Scientist: Our target is a DsrE/DsrF-like family protein from Desulfoluna: MTAQQTPFALFAYRQEPGCFIHVLLNGLDLSDKGHPVKIVLEGPATTLLSELESLDAPLPALFKKASDLGLIDGYCLACATKLGAREGAEASGLAPLSDMSGHPSIARYVEKGYTVINF

The starting design is a 91-residue minibinder: DKLKEYALKSKELIDELLKNASDEIIDEAGDIALREYPSPPTNIAAYLVNRARYGWSEDFVLRKFENMSEKEAKEVFESIERIVEIAKKLQ

Modelled complex:
Amino acid sequence: MTAQQTPFALFAYRQEPGCFIHVLLNGLDLSDKGHPVKIVLEGPATTLLSELESLDAPLPALFKKASDLGLIDGYCLACATKLGAREGAEASGLAPLSDMSGHPSIARYVEKGYTVINF
Amino acid sequence: DKLKEYALKSKELIDELLKNASDEIIDEAGDIALREYPSPPTNIAAYLVNRARYGWSEDFVLRKFENMSEKEAKEVFESIERIVEIAKKLQ
């Protein structure tokens, strides 16, 4: 079997648990099927980092699984700061991404050959 | 214990890499490893290498390894070694 599979970068923007769960489910599914996966939290989704334990199952467990597998690349520093979510984001231990004027750049992933999906 | 040993050896390797290579080379090395050696240990290794660039502690690394099996920890450590070797070749 060839080891080269299309890499995916999944950008989670929306804070609604019903939207965010699809980012996690697809990220885990792609990873299980051998694709490199990077998940990026931006916009209102950054506020979820301070609320994960209070969200309904299965979201906290799915997030922990994705995080334990190293799939979550980081969070938008500017968005977390603007939305008052910086403290919870820092407590998550995730990397603060800021390479495009304080935000994570889509181009960073596209230029490396990632297929980018915005949720 | 062996998990602690792997965690501390991993931190030492990554910290040394950070001293000797640019952020661009480190990031590229992680992505090459992910594409050429896709596996859960490689995902974790690439994440740790990239995460370290933003500042980390011994306690952070110990917590990342504490729930691994000994086999998993060894595989993650070996994957970190591979990323370091790739980074050296890019220089």

What is the site like?

Colleague: It is mostly loops and helices, mixing charged and nonpolar side chains with exposed backbone. All structures and binding effects here are computed from modelled interfaces, not measured.

Scientist: Good or bad for binding: Asp31Met with Tyr54Met?

Colleague: Very bad, by prediction. Binder Asp31, in helix 2, forms salt bridges with target Lys38 and Lys112 and a hydrogen bond with Tyr114. Binder Tyr54, in helix 3, rests against target Ala95 and Pro96. The variant has no reliable docking. Methionine cannot form salt bridges, but either mutation could be responsible.

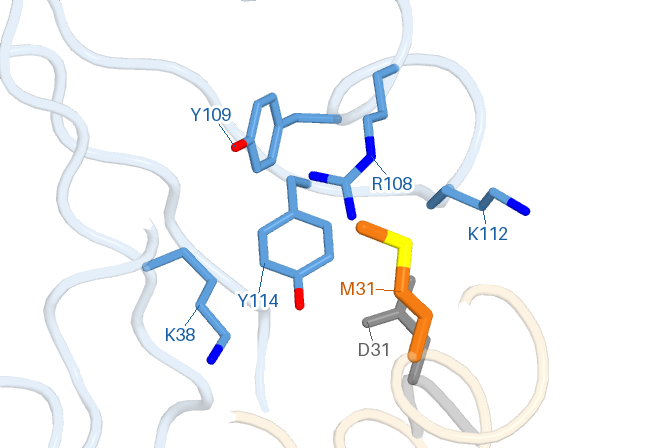
Asp31Met near target Lys38, Lys112 and Tyr114, with the old side chain gray, the new one orange and target residues blue. Throughout, dashed lines are the polar contacts of just the one model drawn; the text goes by what most predictions agree on, which may be fewer bonds.

Scientist: True or false: Asp27Arg with Glu36Asp would boost affinity.

Colleague: False; predicted affinity drops sharply, and the binder's placement becomes uncertain. In its helix 2, Glu36 has no lasting contact, while Asp27 pairs with target Arg108 and Lys112. Arginine there plausibly turns attraction into repulsion.

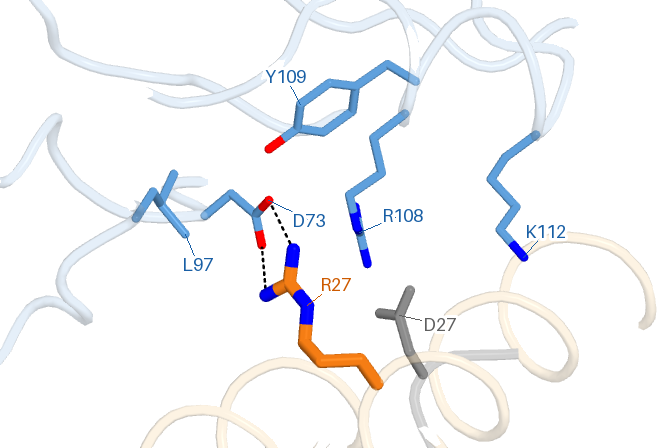
Asp27Arg near target Arg108 and Lys112.

Scientist: Could Glu28Asp with Asp31Glu strengthen binding?

Colleague: Yes, the predicted gain is large, and this becomes the working design. Binder position 28 makes no steady contact either way. Glu31 keeps the bonds to target Lys38 and Tyr114, and still touches Lys112 without the salt bridge. It also packs against Tyr114, so its extra methylene may improve the fit, though the mutations aren't tested separately.

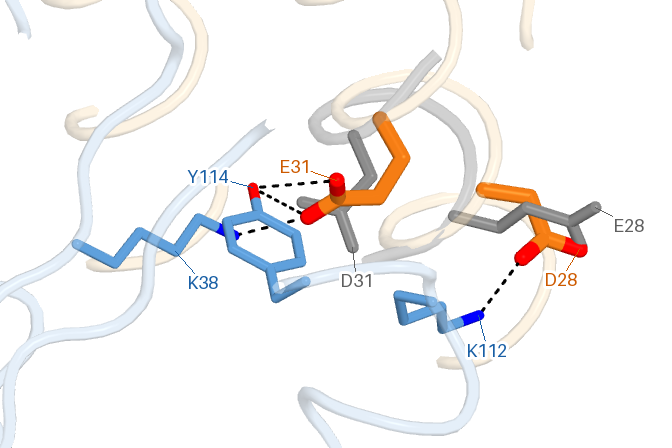
Asp31Glu and Glu28Asp with target Lys38, Lys112 and Tyr114.

Scientist: Is Ile44Tyr with Tyr54Ile good or bad?

Colleague: Bad, with a large predicted loss and no dependable pose. In the working design, Ile44 meets target Leu69, and Tyr54 covers target Ala95, Pro96 and Leu97. Exchanging branched and aromatic shapes may spoil either of these helix 3 contacts.

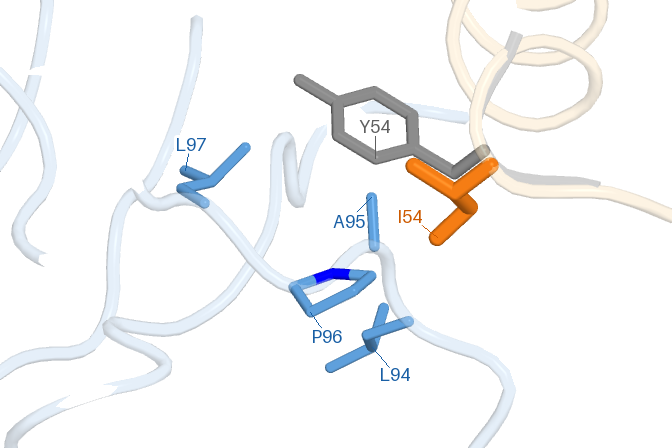
Tyr54Ile overlaid on the earlier design's pose, beside target Ala95, Pro96 and Leu97.

Scientist: True or false: Glu31Asp with Pro40Lys would raise affinity.

Colleague: False; modelled affinity goes down. Binder Lys40 packs against target Leu69, which proline only grazes. The shorter Asp31 keeps its bonds to target Lys38 and Tyr114 but stops packing against that tyrosine, again suggesting this packing matters.

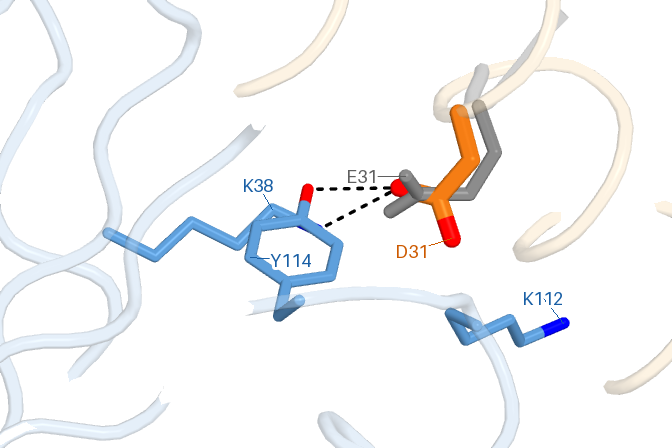
Glu31Asp near target Lys38, Lys112 and Tyr114.

Scientist: Could Glu31Asp with Tyr47Met improve binding?

Colleague: No, predicted binding is much weaker. Binder Asp31 loses the packing against target Lys112 and Tyr114. Met47, in helix 3, still lies against target Gly70, but a flexible chain may cover that backbone less well than a flat ring.

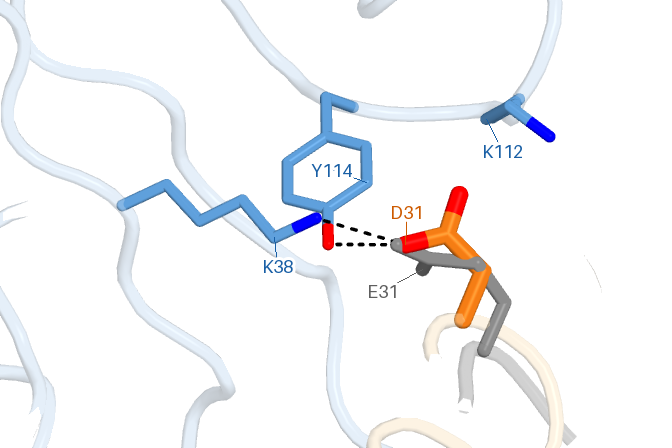
Glu31Asp beside target Lys38, Lys112 and Tyr114.

Scientist: Good or bad: Tyr47Leu with Arg51Trp?

Colleague: Very bad, the predictions say. Binder Arg51, in helix 3, hydrogen-bonds to the backbone of target Gly93 and touches Ala95. Tryptophan bonds to the target's Asp73 backbone instead and packs more widely, while Leu47 touches target Gly70 and Asp73. However, binder Asp27 loses its bridge to target Lys112, and binder Ile44 leaves target Leu69. Accommodating the bulky ring may shift the interface.

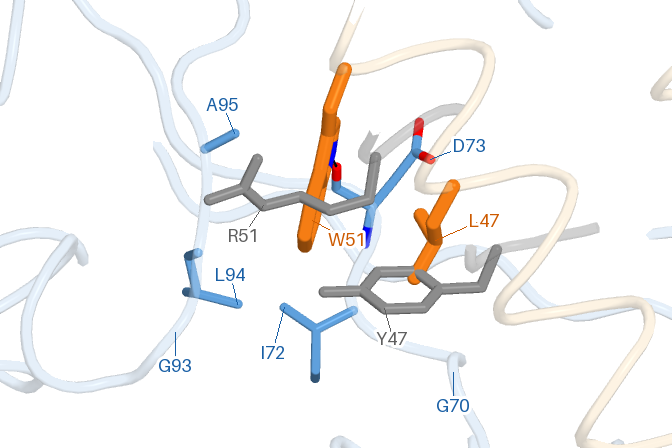
Arg51Trp and Tyr47Leu with target Gly70, Asp73, Gly93 and Ala95.

Scientist: True or false: Arg51Glu with Lys64Tyr would increase affinity.

Colleague: False; computed affinity falls steeply, with no trustworthy pose. Binder Arg51 and Lys64, the latter in helix 4, hydrogen-bond to the target backbone at Gly93 and Ser67 respectively. Glutamate cannot donate such a bond, which may explain part of the loss.

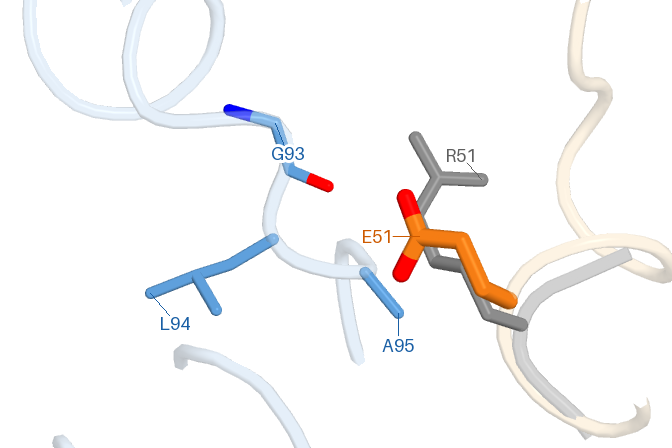
Arg51Glu overlaid on the earlier design's pose, near target Gly93, Leu94 and Ala95.

Scientist: Could Glu31Asn with Tyr47Phe boost binding?

Colleague: No, predicted binding stays about level, so the working design stands. Binder Asn31 hydrogen-bonds to target Lys38 and Tyr114 and retains the packing against Lys112 and Tyr114. Phe47 still covers target Gly70. Neither the binder's charge at 31 nor its hydroxyl at 47 seems essential, although opposing effects could cancel.

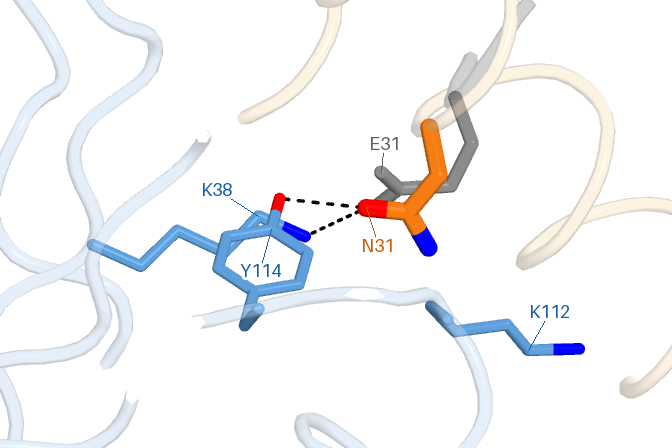
Glu31Asn near target Lys38, Lys112 and Tyr114.

Scientist: Good or bad for binding: Tyr54Arg with Phe60Tyr?

Colleague: Bad, by a wide predicted margin. Binder Arg54 bonds to the target's Gly93 backbone but gives up Pro96 and Leu97. In helix 4, Tyr60 loses phenylalanine's contact with target Gly93, and elsewhere binder Asp27 loses its salt bridges. The new bond apparently cannot compensate.

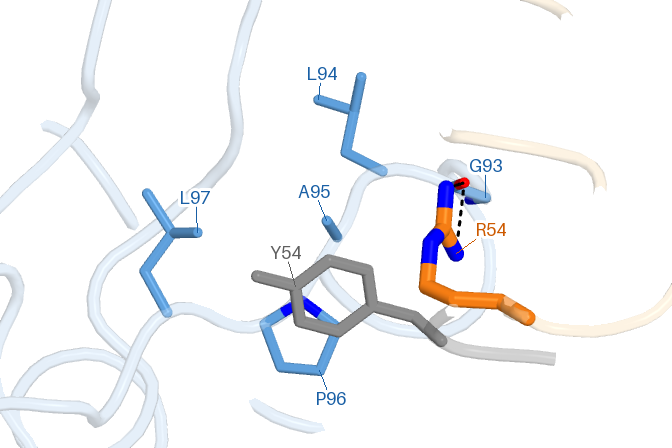
Tyr54Arg with target Gly93, Ala95, Pro96 and Leu97.

Scientist: True or false: Tyr47Arg with Asn50Tyr would boost affinity.

Colleague: False; predicted affinity is far lower. Binder Arg47 gains backbone hydrogen bonds and a salt bridge to target Asp73, but sits near the target's positive Lys38. Binder Tyr50 trades asparagine's bond to Asp73 for packing against target Ala95, Leu97 and Arg108. Repulsion, plus contacts lost at binder Asp27 and Ile44, may outweigh the gains.

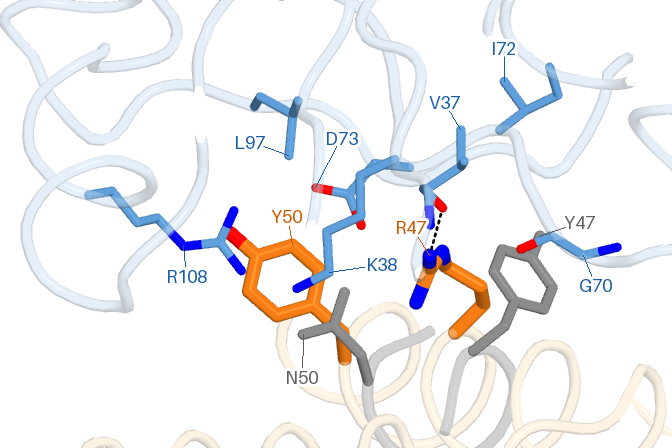
Tyr47Arg and Asn50Tyr near target Lys38, Asp73, Leu97 and Arg108.

Scientist: Could Asp27Ala with Phe60Val tighten binding?

Colleague: No, it is expected to weaken. Binder Ala27 cannot bridge to target Arg108 and Lys112, and the smaller Val60 hardly reaches target Gly93. Either loss could account for this trial's result.

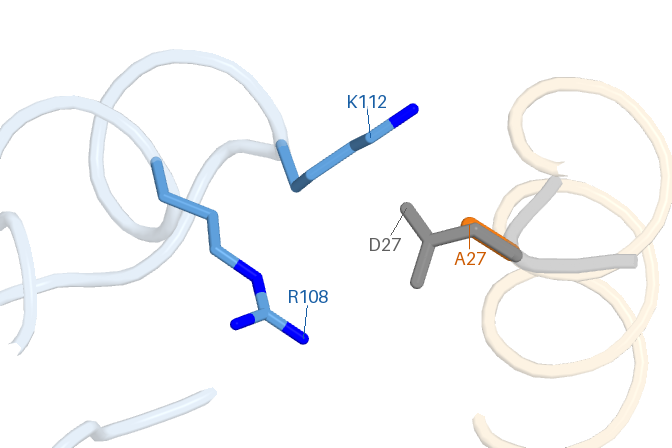
Asp27Ala beside target Arg108 and Lys112.

Scientist: Good or bad: Glu31Leu with Arg51Asn?

Colleague: Very bad in the predictions, with no settled binding position. Leucine cannot reproduce glutamate's bonds to target Lys38 and Tyr114, and asparagine may be too short to reach target Gly93 as arginine does.

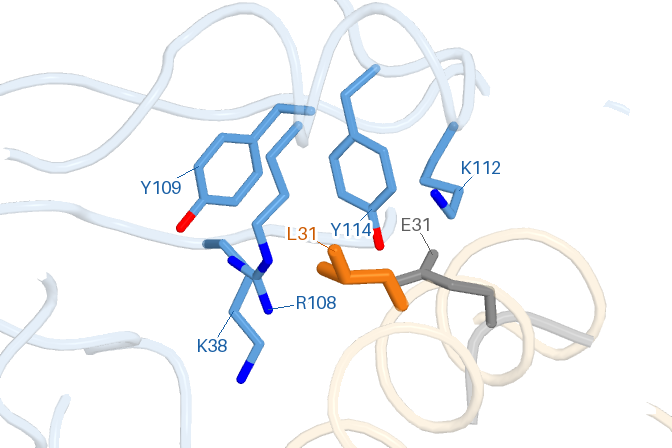
Glu31Leu near target Lys38, Lys112 and Tyr114.

Scientist: True or false: Asn20Ser with Tyr47Trp would raise affinity.

Colleague: True, predicted affinity goes up, and both mutations join the working design. Binder Trp47 still covers target Gly70 and adds a hydrogen bond to the Ile72 backbone, presumably through its ring NH. That may outweigh losing the contacts of binder Asn50 and Tyr54 with target Asp73 and Leu97. Position 20, in helix 1, has no steady contact either way, so tryptophan is the likelier contributor, though it isn't isolated.

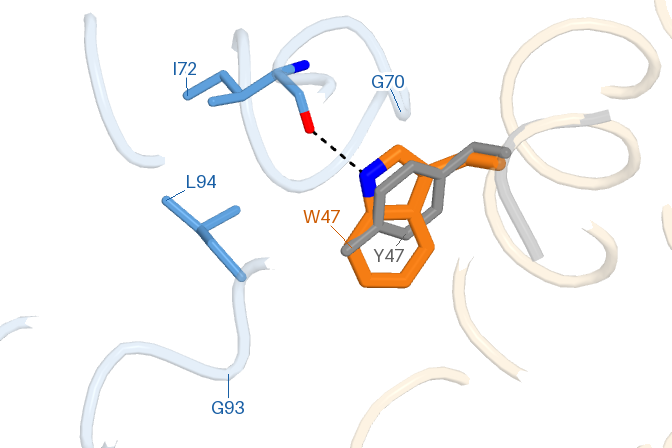
Tyr47Trp with target Gly70 and Ile72.

Scientist: Could Arg35Ile with Ser39Asn improve binding?

Colleague: No, modelled binding weakens. Binder Arg35, in helix 2, lies against target Gln4 and Pro7 and bonds to the Lys112 backbone, whereas isoleucine only brushes target Gln5. The binder's loop position 39 makes no lasting contact in either form, pointing to arginine's lost reach and hydrogen bond.

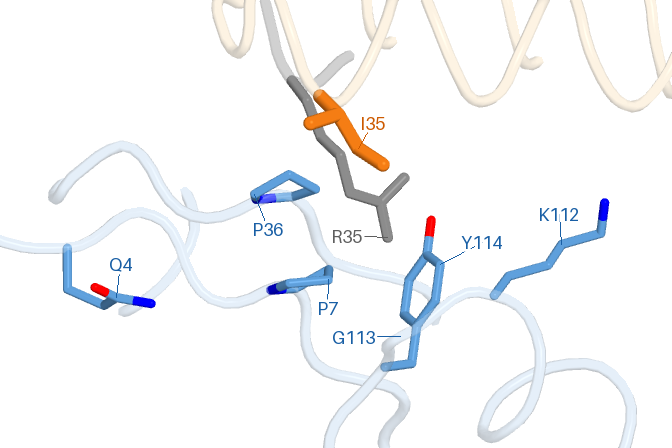
Arg35Ile near target Gln4, Pro7 and Lys112.

Scientist: Is Arg51Met with Phe60Thr good or bad?

Colleague: Bad; the predicted loss is large. Binder Met51 packs against target Leu94 and Ala95 but lacks the hydrogen bond to Gly93, and binder Thr60 loses contact with that same glycine. Nonpolar packing seems a poor substitute for this combined grip.

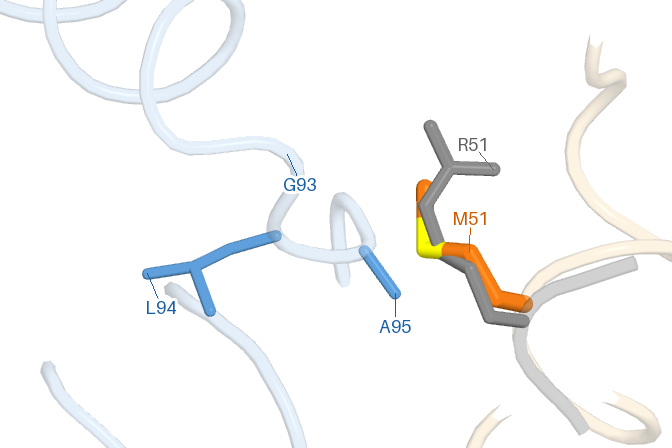
Arg51Met beside target Gly93, Leu94 and Ala95.

Scientist: True or false: Glu36Leu with Lys64Asn would increase affinity.

Colleague: False; computed affinity goes down. Binder position 36 merely skims the target, at Gln4 before and Met1 after. The shorter Asn64 loses lysine's hydrogen bond to the target's Ser67 backbone, the more plausible cause.

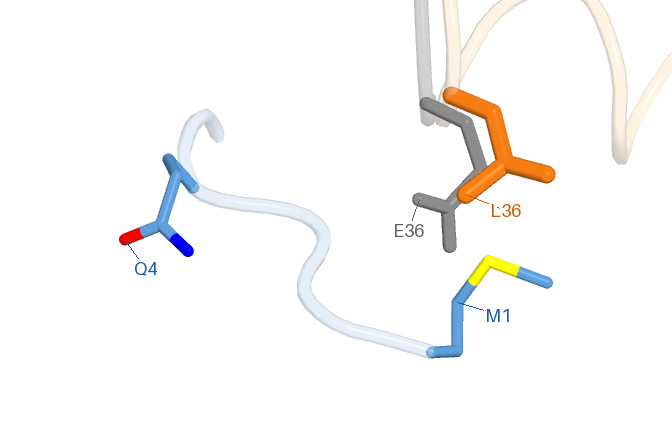
Glu36Leu near target Met1 and Gln4.

Scientist: Which design is best overall?

Colleague: The one carrying Asn20Ser, Glu28Asp, Asp31Glu and Tyr47Trp. It has a confidently modelled interface and is predicted to bind far better than the start: DKLKEYALKSKELIDELLKSASDEIIDDAGEIALREYPSPPTNIAAWLVNRARYGWSEDFVLRKFENMSEKEAKEVFESIERIVEIAKKLQ

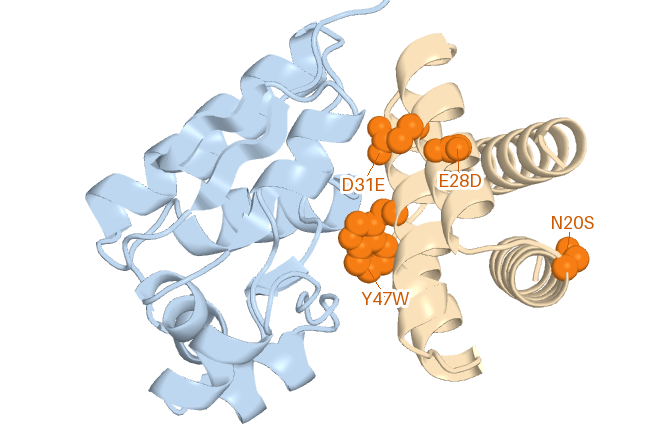
The final complex, with the target pale blue, the binder pale orange and side chains that differ from the start as orange spheres.

Scientist: What does this target want from a binder?

Colleague: The mutations come in pairs, so individual preferences are inferences. On binder helix 2, the predictions favor an acid at 27 facing target Lys112, and arginine at 35 reaching that residue's backbone. Position 31 suits a polar side chain that bonds to target Lys38 and Tyr114 while packing against the tyrosine: glutamate, or perhaps asparagine.

On helices 3 and 4, they favor an aromatic ring at 47, especially tryptophan, over target Gly70, along with packing from binder Ile44, Tyr54 and Phe60. Long hydrogen-bond donors, Arg51 and Lys64, reach the target backbone at Gly93 and Ser67.

They argue against nonpolar residues at binder position 31, positive charge at 27 or 47, shortening the long donors, and giving up the rings. Added contacts are no sure gain when they displace existing ones.